Mutating a Minibinder Against a Four Helix Bundle Protein

The surface that the binder covers is a mostly helical stretch of a four helix bundle protein, where charged and polar side chains surround a few leucines and aromatic rings, with loops at the edges. The binder is a 70-residue miniprotein that meets this surface with two helices.

Target sequence: MAMRKDQIPDNKFTLPLDARELALYTRQITKNAKVFDLEIDASLPGQLRATADRIFFDIFGANDLRLDKPNEREERFKLQRHAVRLCTVLLAEIDMAKASYHLSGKRCSFWGNTVRDIRQRCRDWHESDAKRAKAL

Starting binder sequence: MDEREREFIENLLEVLESFFETFSFYLQYNPGASPVEFIRHFMKRFRDRIGDQIEDFLEDEEEDERRRRR

Computed backbone of the complex, before any changes:
């Protein structure tokens, strides 16, 4: 198991950047057509990229919406919840890729752990925002 | 330089460009942050991305050798 050297310090919010890095990593790993052989499955590499992209877009968009404005707050919460749900979908897609292609176990484990970390931090972010909103 | 080597170098340059773009975003989200803080959070990921590019290149070389032997 890799060390947790990339954990976020409590005083720095980097979740949108971490989601961006997940999307970029997903694009990088799925570019290799010899590994992601389209004759095995023509659509899964694109699905992986689209799901990771949407997670990034949801988190980035949620961060841009104000918590102290009711209409923006409601949309911010919807994007946070949707990003969490899509992390679960991406984990299922990674499992399917592992079953379908010749991916190394180390690479799949790193990829999945990154998604799980983002999912939990997005859940924590939503819970933190919900508490803050009650105090407004 | 052959096409595979050119593609590998271009992929590494894309990772490097991504590194500087990520740093620019980091400063937008964390005004006054230092480069050391950025490096602490992101260097392992950047190193892993470079490593995966190298692994993919070496796997392509091994696959092409197997195909030539058939």
């Amino acid at each position: 198991m890799a060390m947790r050297k990339d954990q976020i310090p409590d005083n720095k919010f980097t979740l949108p950047l971490d989601a961006r890095e997940l999307a970029l990593y997903t694009r990088q790993i799925t570019k290799n057509a010899k590994v992601f052989d389209l004759e095995i499955d023509a659509s899964l590499p694109g699905q992986l990229r689209a799901t990771a992209d949407r997670i990034f877009f949801d988190i980035f968009g949620a961060n841009d919406l104000r918590l102290d404005k009711p209409n923006e707050r409601e949309e911010r919460f919807k994007l946070q919840r949707h990003a969490v749900r899509l992390c679960t979908v991406l984990l299922a897609e990674i499992d399917m890729a592992k079953a379908s292609y010749h991916l190394s176990g180390k690479r799949c484990s790193f990829w999945g752990n990154t998604v799980r970390d983002i999912r939990q931090r997005c859940r924590d972010w939503h819970e933190s925002d919900a508490k803050r909103a009650k105090a407004l | 330089m052959d096409e595979r080597e050119r593609e590998f170098i271009e992929n590494l340059l894309e990772v490097l460009e991504s590194f500087f773009e990520t740093f620019s975003f980091y400063l937008q989200y964390n005004p006054g942050a230092s480069p050391v803080e950025f490096i602490r959070h992101f260097m392992k990921r950047f190193r892993d991305r470079i490593g995966d590019q190298i692994e993919d290149f070496l796997e392509d070389e091994e696959e092409d050798e197997r195909r030539r032997r058939r």

All structures and outcomes here are computed rather than measured, so experiments might show different effects on binding. Each variant adds one mutation to the parent sequence, meaning the best design so far, and is compared with it.

Variant 1. What follows from changing aspartate 48 to alanine in the binder's second helix?

Prediction: The mutation is computed to be strongly favorable. Both side chains rest against the target's Phe110, so the partner stays the same. A small nonpolar methyl group probably suits that aromatic ring better than a carboxylate, which is costly to shield from water. Ala48 is carried forward in the parent sequence.

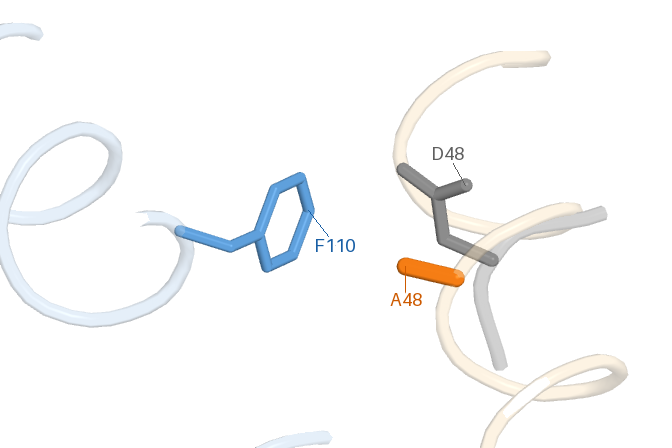
Aspartate 48 to alanine beside the target's Phe110, with the old side chain gray, the new one orange and target residues blue. Dashes in these pictures mark polar contacts in a single prediction; some don't hold up in repeat predictions, and the text doesn't count them.

Variant 2. How does serine 18 to glutamine, in the first helix, fare?

Prediction: It is computed to be favorable. Serine hydrogen bonds to the target's Glu21, whereas the longer glutamine lies against the target's Leu24. The binder's Arg49 also gains contact with Leu24, its Phe46 leaves Glu21, and its Arg45 no longer sits near the target's like-charged Arg121. These shifts may share in the benefit. Gln18 joins Ala48 in the parent sequence.

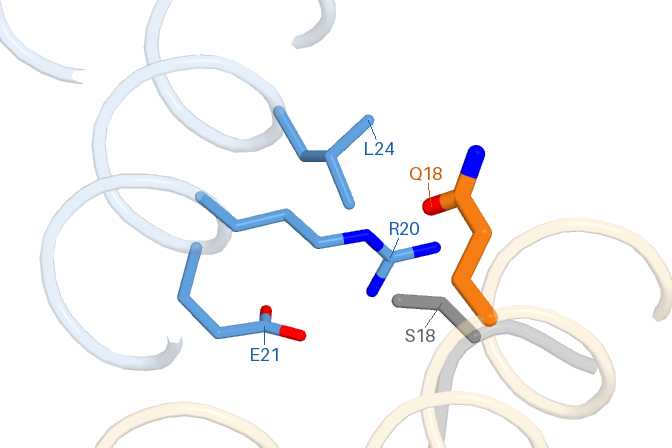
Serine 18 to glutamine, with the target's Arg20, Glu21 and Leu24.

Variant 3. What is the effect of arginine 49 to phenylalanine in the second helix?

Prediction: The effect is computed to be strongly unfavorable. Phenylalanine keeps arginine's contacts with the target's Leu24, Tyr25 and Gln28, including a backbone hydrogen bond to Gln28. It loses the salt bridge to the target's Glu21 and the side-chain hydrogen bond to Gln28. The site seems to need polar bonding as well as bulk, and Arg49 stays.

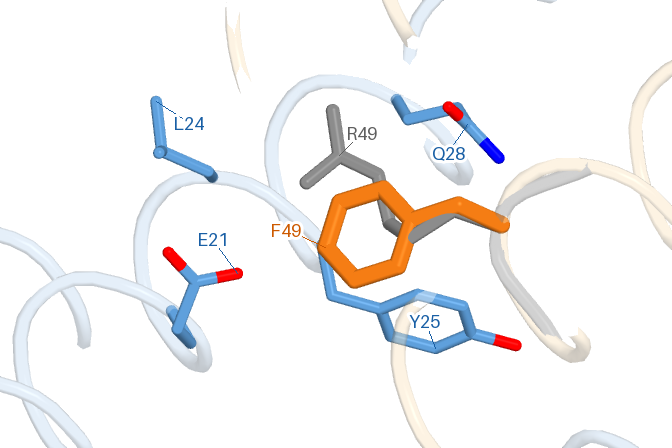
Arginine 49 to phenylalanine, with the target's Glu21, Leu24, Tyr25 and Gln28.

Variant 4. What happens on changing arginine 45 to lysine in the second helix?

Prediction: This mutation is computed to be about neutral. Lysine preserves the contact with the target's Glu21 and adds a salt bridge to its Asp18, while the binder's Glu63 loses one to the target's Lys34. The gain and loss may offset each other, or both may matter little. The parent sequence is unchanged.

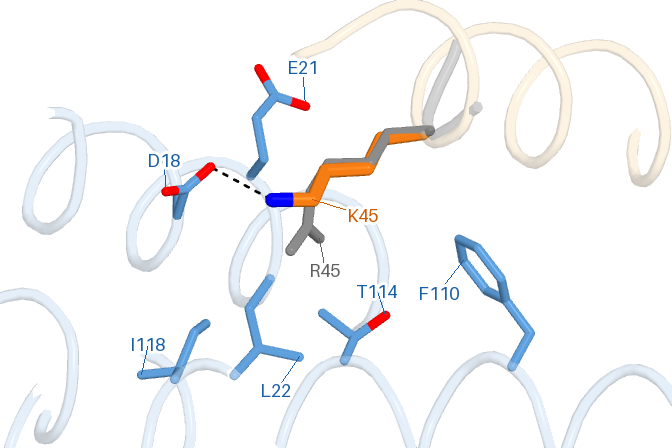
Arginine 45 to lysine, with target residues including Asp18, Glu21 and Phe110.

Variant 5. How does the design respond to glutamate 59 to asparagine, farther along the second helix?

Prediction: No appreciable change is computed. Neither side chain makes a lasting contact with the target, which probably explains why removing the charge matters so little. The parent sequence keeps Glu59.

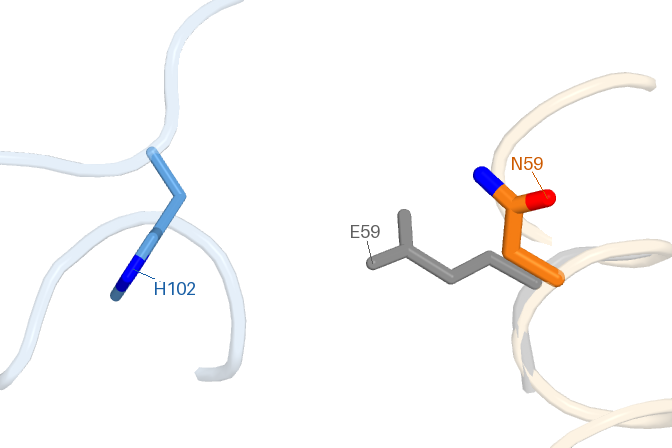
Glutamate 59 to asparagine, shown with the target's His102.

Variant 6. What comes of glutamine 18 to valine in the first helix?

Prediction: Valine is computed to be highly unfavorable. It still touches the target's Leu24, and the binder's Phe46 regains contact with the target's Glu21. However, the binder's Arg49 loses its backbone hydrogen bond to the target's Gln28, and the binder's Gln53 slips off that same residue. A short, branched side chain, less suited to a helix, may alter how the binder sits. Gln18 remains.

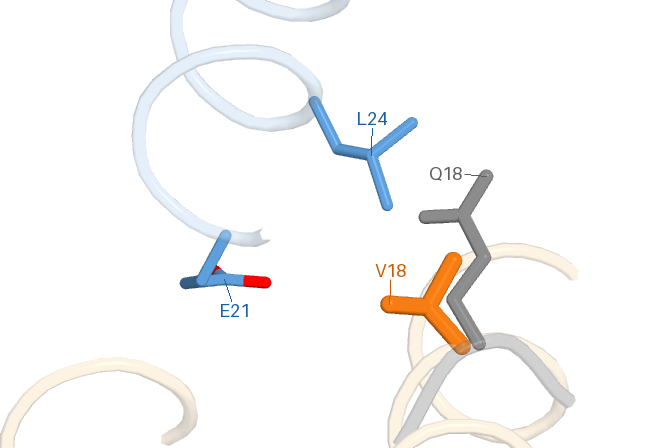
Glutamine 18 to valine, with the target's Glu21 and Leu24.

Variant 7. How does arginine 45 to valine, in the second helix, compare with the parent sequence?

Prediction: It is computed to be roughly equivalent. Valine touches the target's Glu21, as arginine does, and also its Phe110. The binder's Phe42 gains contact with the target's Thr14, while the binder's Arg49 loses its salt bridge to Glu21. Position 45 apparently needs no positive charge, and that bridge alone may not explain the value of Arg49. Valine is not adopted.

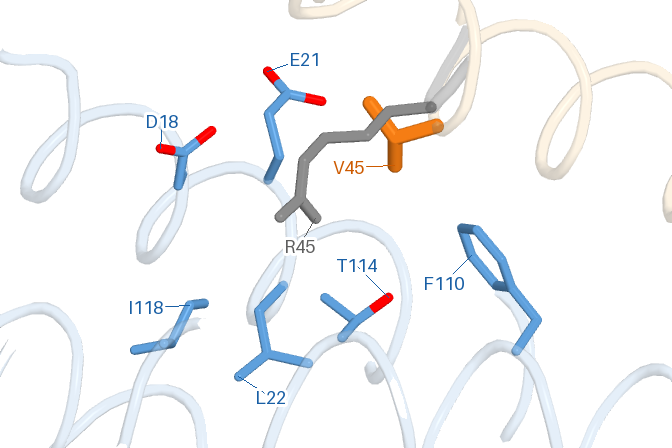
Arginine 45 to valine, with target residues including Asp18, Glu21 and Phe110.

Variant 8. What does aspartate 56 to tryptophan do in the second helix?

Prediction: The mutation is computed to be very unfavorable. Aspartate hydrogen bonds to the target's Asn32 and forms a salt bridge with its Arg107. Tryptophan replaces these with packing against the target's Gln28, Ile29 and Asn32, and the binder's Asp52 loses a backbone hydrogen bond to Arg107. The large ring seems unable to make up for the lost polar bonds, so Asp56 stays.

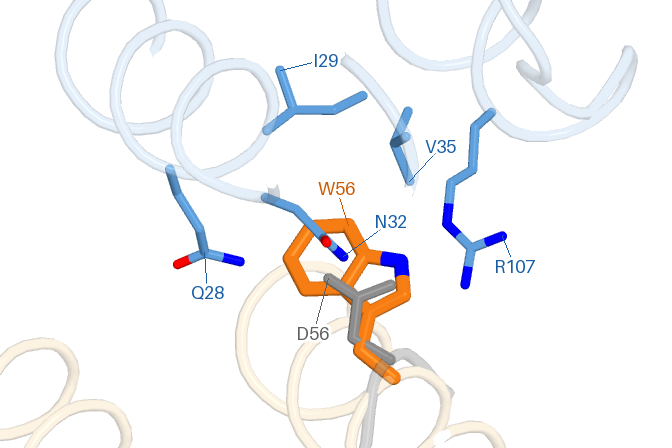
Aspartate 56 to tryptophan, with target residues including Gln28, Ile29, Asn32 and Arg107.

Variant 9. What is the outcome of histidine 41 to phenylalanine in the second helix?

Prediction: A strongly unfavorable outcome is computed. Histidine nestles against the target's Thr14 and Asp18 and hydrogen bonds to both. Phenylalanine has no ring nitrogens to make such bonds and only contacts Asp18. The ring's polarity probably matters beside these two polar residues. His41 is retained.

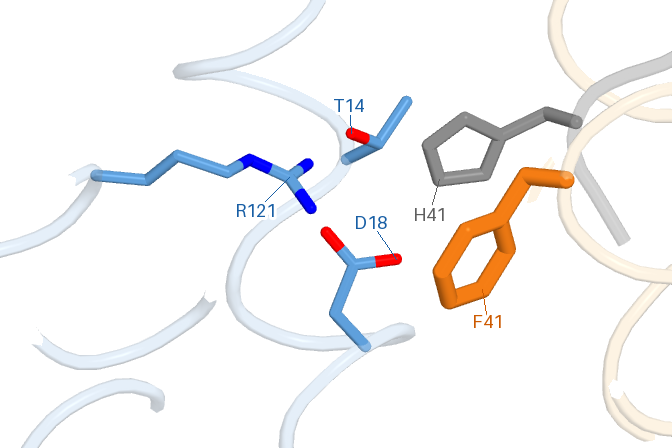
Histidine 41 to phenylalanine, with the target's Thr14, Asp18 and Arg121.

Variant 10. How does tyrosine 26 to glutamine, in the first helix, turn out?

Prediction: Glutamine is computed to be highly unfavorable. Tyrosine spans the target's Thr14 and Leu17, while glutamine reaches only Leu17. The binder's Asn30 gains a hydrogen bond to the backbone of the target's Phe13, but this apparently cannot replace the broad surface of the aromatic ring. Tyr26 stays.

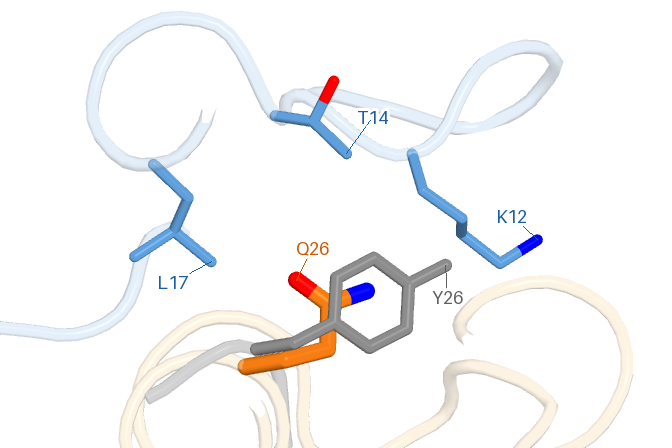
Tyrosine 26 to glutamine, with the target's Lys12, Thr14 and Leu17.

Variant 11. What follows from phenylalanine 42 to glutamine in the second helix?

Prediction: This change is computed to be strongly unfavorable. Phenylalanine lies against the target's Leu17, Asp18 and Glu21. With glutamine, the modelled placement of the binder is too uncertain for new contacts to be described. The ring may anchor the interface, support the binder's own fold, or both. The parent sequence keeps Phe42.

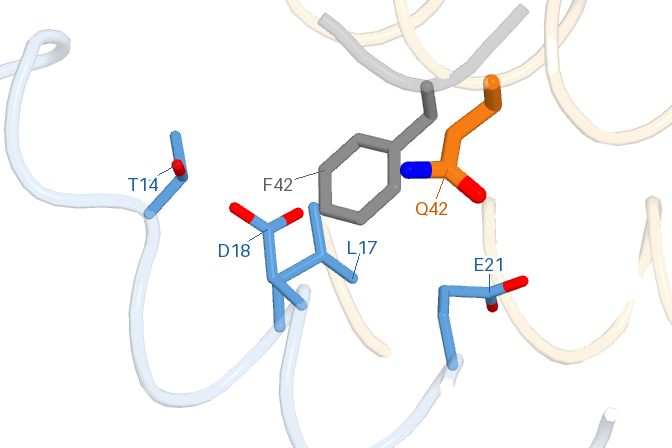
Phenylalanine 42 to glutamine, with the target's Thr14, Leu17, Asp18 and Glu21.

Variant 12. What is the effect of alanine 48 to glutamate in the second helix?

Prediction: It is computed to be unfavorable. Glutamate keeps the contact with the target's Phe110 and adds a salt bridge to its Lys106, and the binder's Arg45 also comes to touch Phe110. Yet, like the original aspartate, it does worse than alanine, suggesting that a carboxylate beside this ring costs more than the bridge repays. Ala48 remains.

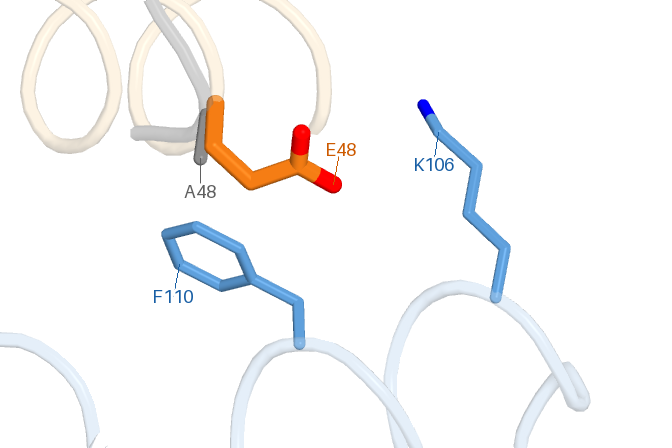
Alanine 48 to glutamate, with the target's Lys106 and Phe110.

Variant 13. How does aspartate 56 to proline, in the second helix, fare?

Prediction: Proline is computed to be very unfavorable. It only grazes the target's Asn32, losing the hydrogen bond there and the salt bridge to the target's Arg107. The binder's Asp52 also loses packing and a backbone hydrogen bond with Arg107, and its Glu14 loses a salt bridge to the target's Lys31. Proline may distort the helix, though the similar outcome with tryptophan points to the missing aspartate bonds too. Asp56 is kept.

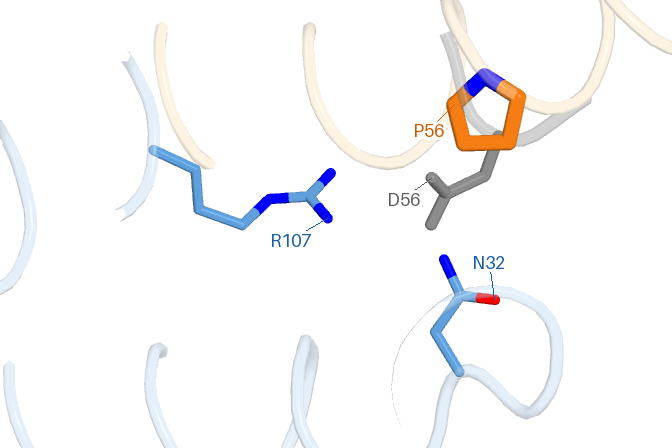
Aspartate 56 to proline, with the target's Asn32 and Arg107.

Variant 14. What happens with lysine 44 to glutamate in the second helix?

Prediction: The charge reversal is computed to be essentially neutral. Both side chains touch the target's Phe110, and the binder's Thr22 gains a contact with the target's Leu17. Unlike position 48, this site tolerates an acid, perhaps because its tip can stay in water. The parent sequence retains Lys44.

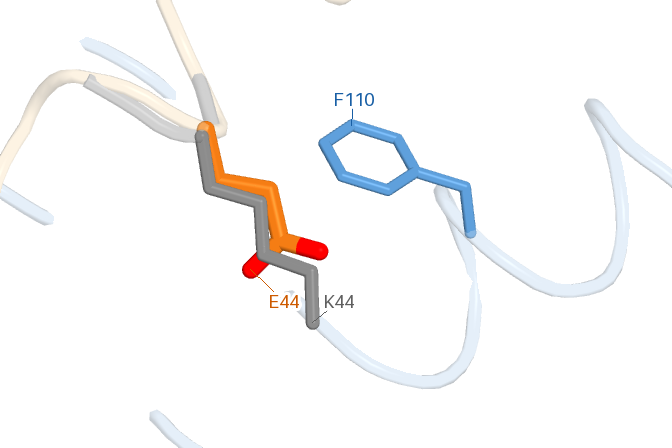
Lysine 44 to glutamate, beside the target's Phe110.

Variant 15. What comes of tyrosine 26 to glycine in the first helix?

Prediction: The result is computed to be strongly unfavorable. In place of tyrosine's packing against the target's Thr14 and Leu17, glycine merely brushes Phe13 and Leu17. The binder's Asn30 gains contact with Phe13, but its Tyr29 loses Leu17. As with glutamine, the missing ring is the likely cause, and glycine may also loosen the helix. Tyr26 remains.

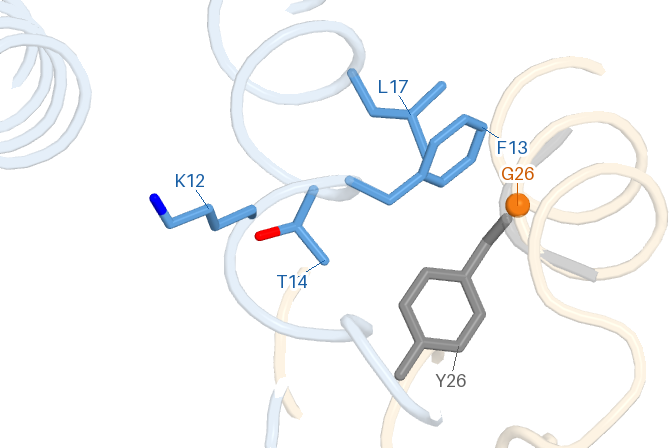
Tyrosine 26 to glycine, with the target's Lys12, Phe13, Thr14 and Leu17.

Variant 16. How does the design respond to aspartate 52 to isoleucine in the second helix?

Prediction: Isoleucine is computed to be highly unfavorable. It still lies against the target's Tyr25 and Arg107, but loses the hydrogen bond to Tyr25 and both the salt bridge and backbone hydrogen bond to Arg107. Among other shifts, the binder's Gln53 leaves the target's Gln28. Nonpolar contact appears insufficient here, and Asp52 stays.

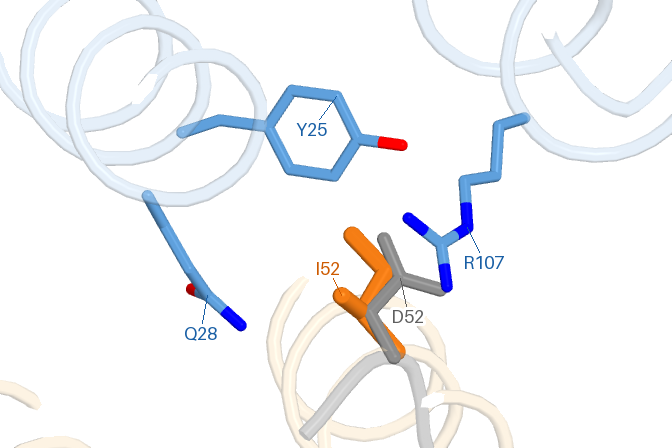
Aspartate 52 to isoleucine, with the target's Tyr25, Gln28 and Arg107.

Variant 17. What does glutamine 18 to lysine do in the first helix?

Prediction: The mutation is computed to be unfavorable. Lysine also touches the target's Leu24, but the binder's Arg49 loses that contact and its Glu14 loses the salt bridge to the target's Lys31. The binder's Arg45 moves against the target's Asp18 and near the like-charged Arg121. Since valine and lysine both reach Leu24, glutamine's advantage may lie in how it accommodates neighboring contacts. Gln18 is kept.

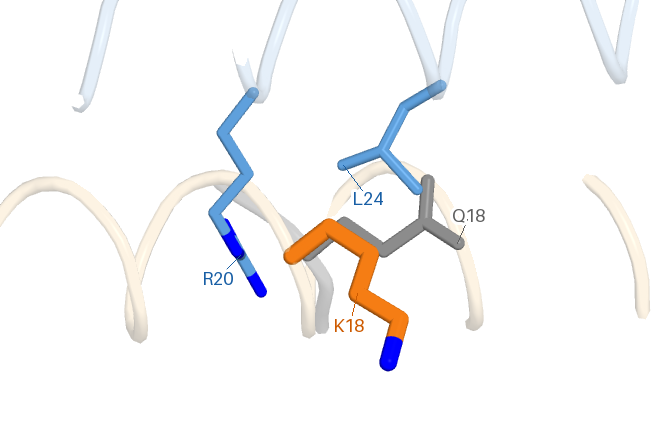
Glutamine 18 to lysine, with the target's Arg20 and Leu24.

Variant 18. What is the outcome of glutamate 63 to aspartate in the second helix?

Prediction: It is computed to make little difference. Glutamate touches the target's Lys34 and forms a salt bridge with it, whereas the shorter aspartate holds no persistent contact. This peripheral bridge seems dispensable, perhaps because the binder's Asp60 also pairs with Lys34. The parent sequence is unchanged.

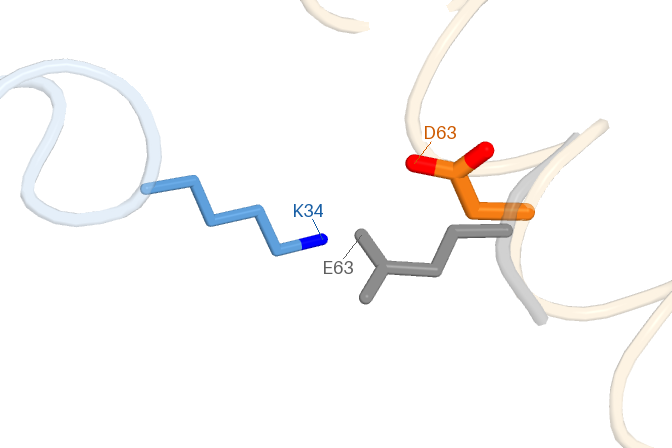
Glutamate 63 to aspartate, with the target's Lys34.

The best design overall is variant 2, which carries aspartate 48 to alanine and serine 18 to glutamine. It is computed to be far more favorable than the starting design, and its interface is modelled with confidence.

Final binder sequence: MDEREREFIENLLEVLEQFFETFSFYLQYNPGASPVEFIRHFMKRFRARIGDQIEDFLEDEEEDERRRRR

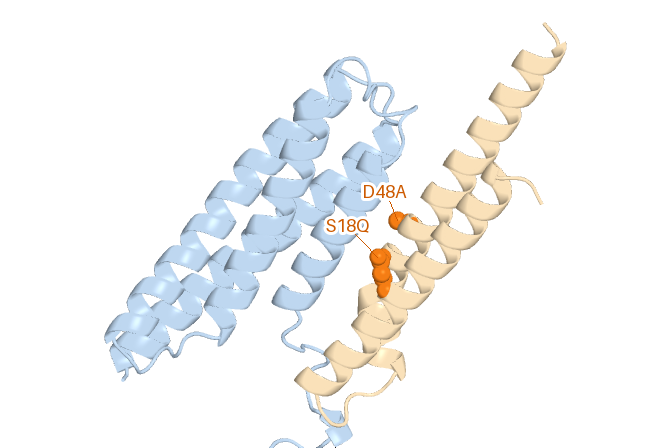
The whole final complex, with the target pale blue, the binder pale orange and the side chains that differ from the start as orange spheres.

For this target, the predictions favor aromatic side chains at binder positions 26 and 42, covering the target's Leu17 and its neighbors. They favor a small nonpolar residue at 48 against the target's Phe110, and glutamine at 18 beside its Leu24. The polar parts of the surface call for matched partners: the binder's His41 for the target's Thr14 and Asp18, Arg49 for Glu21 and Gln28, Asp52 for Tyr25 and Arg107, and Asp56 for Asn32 and Arg107. Binder positions 44, 45, 59 and 63 tolerate the substitutions tried, without a clear gain.

The predictions argue against an acid at position 48, valine or lysine at 18, proline at 56, and removing the rings at 26 or 42. They also disfavor exchanging the polar bonds at 41, 49, 52 or 56 for hydrophobic bulk, even when the replacement still touches the target.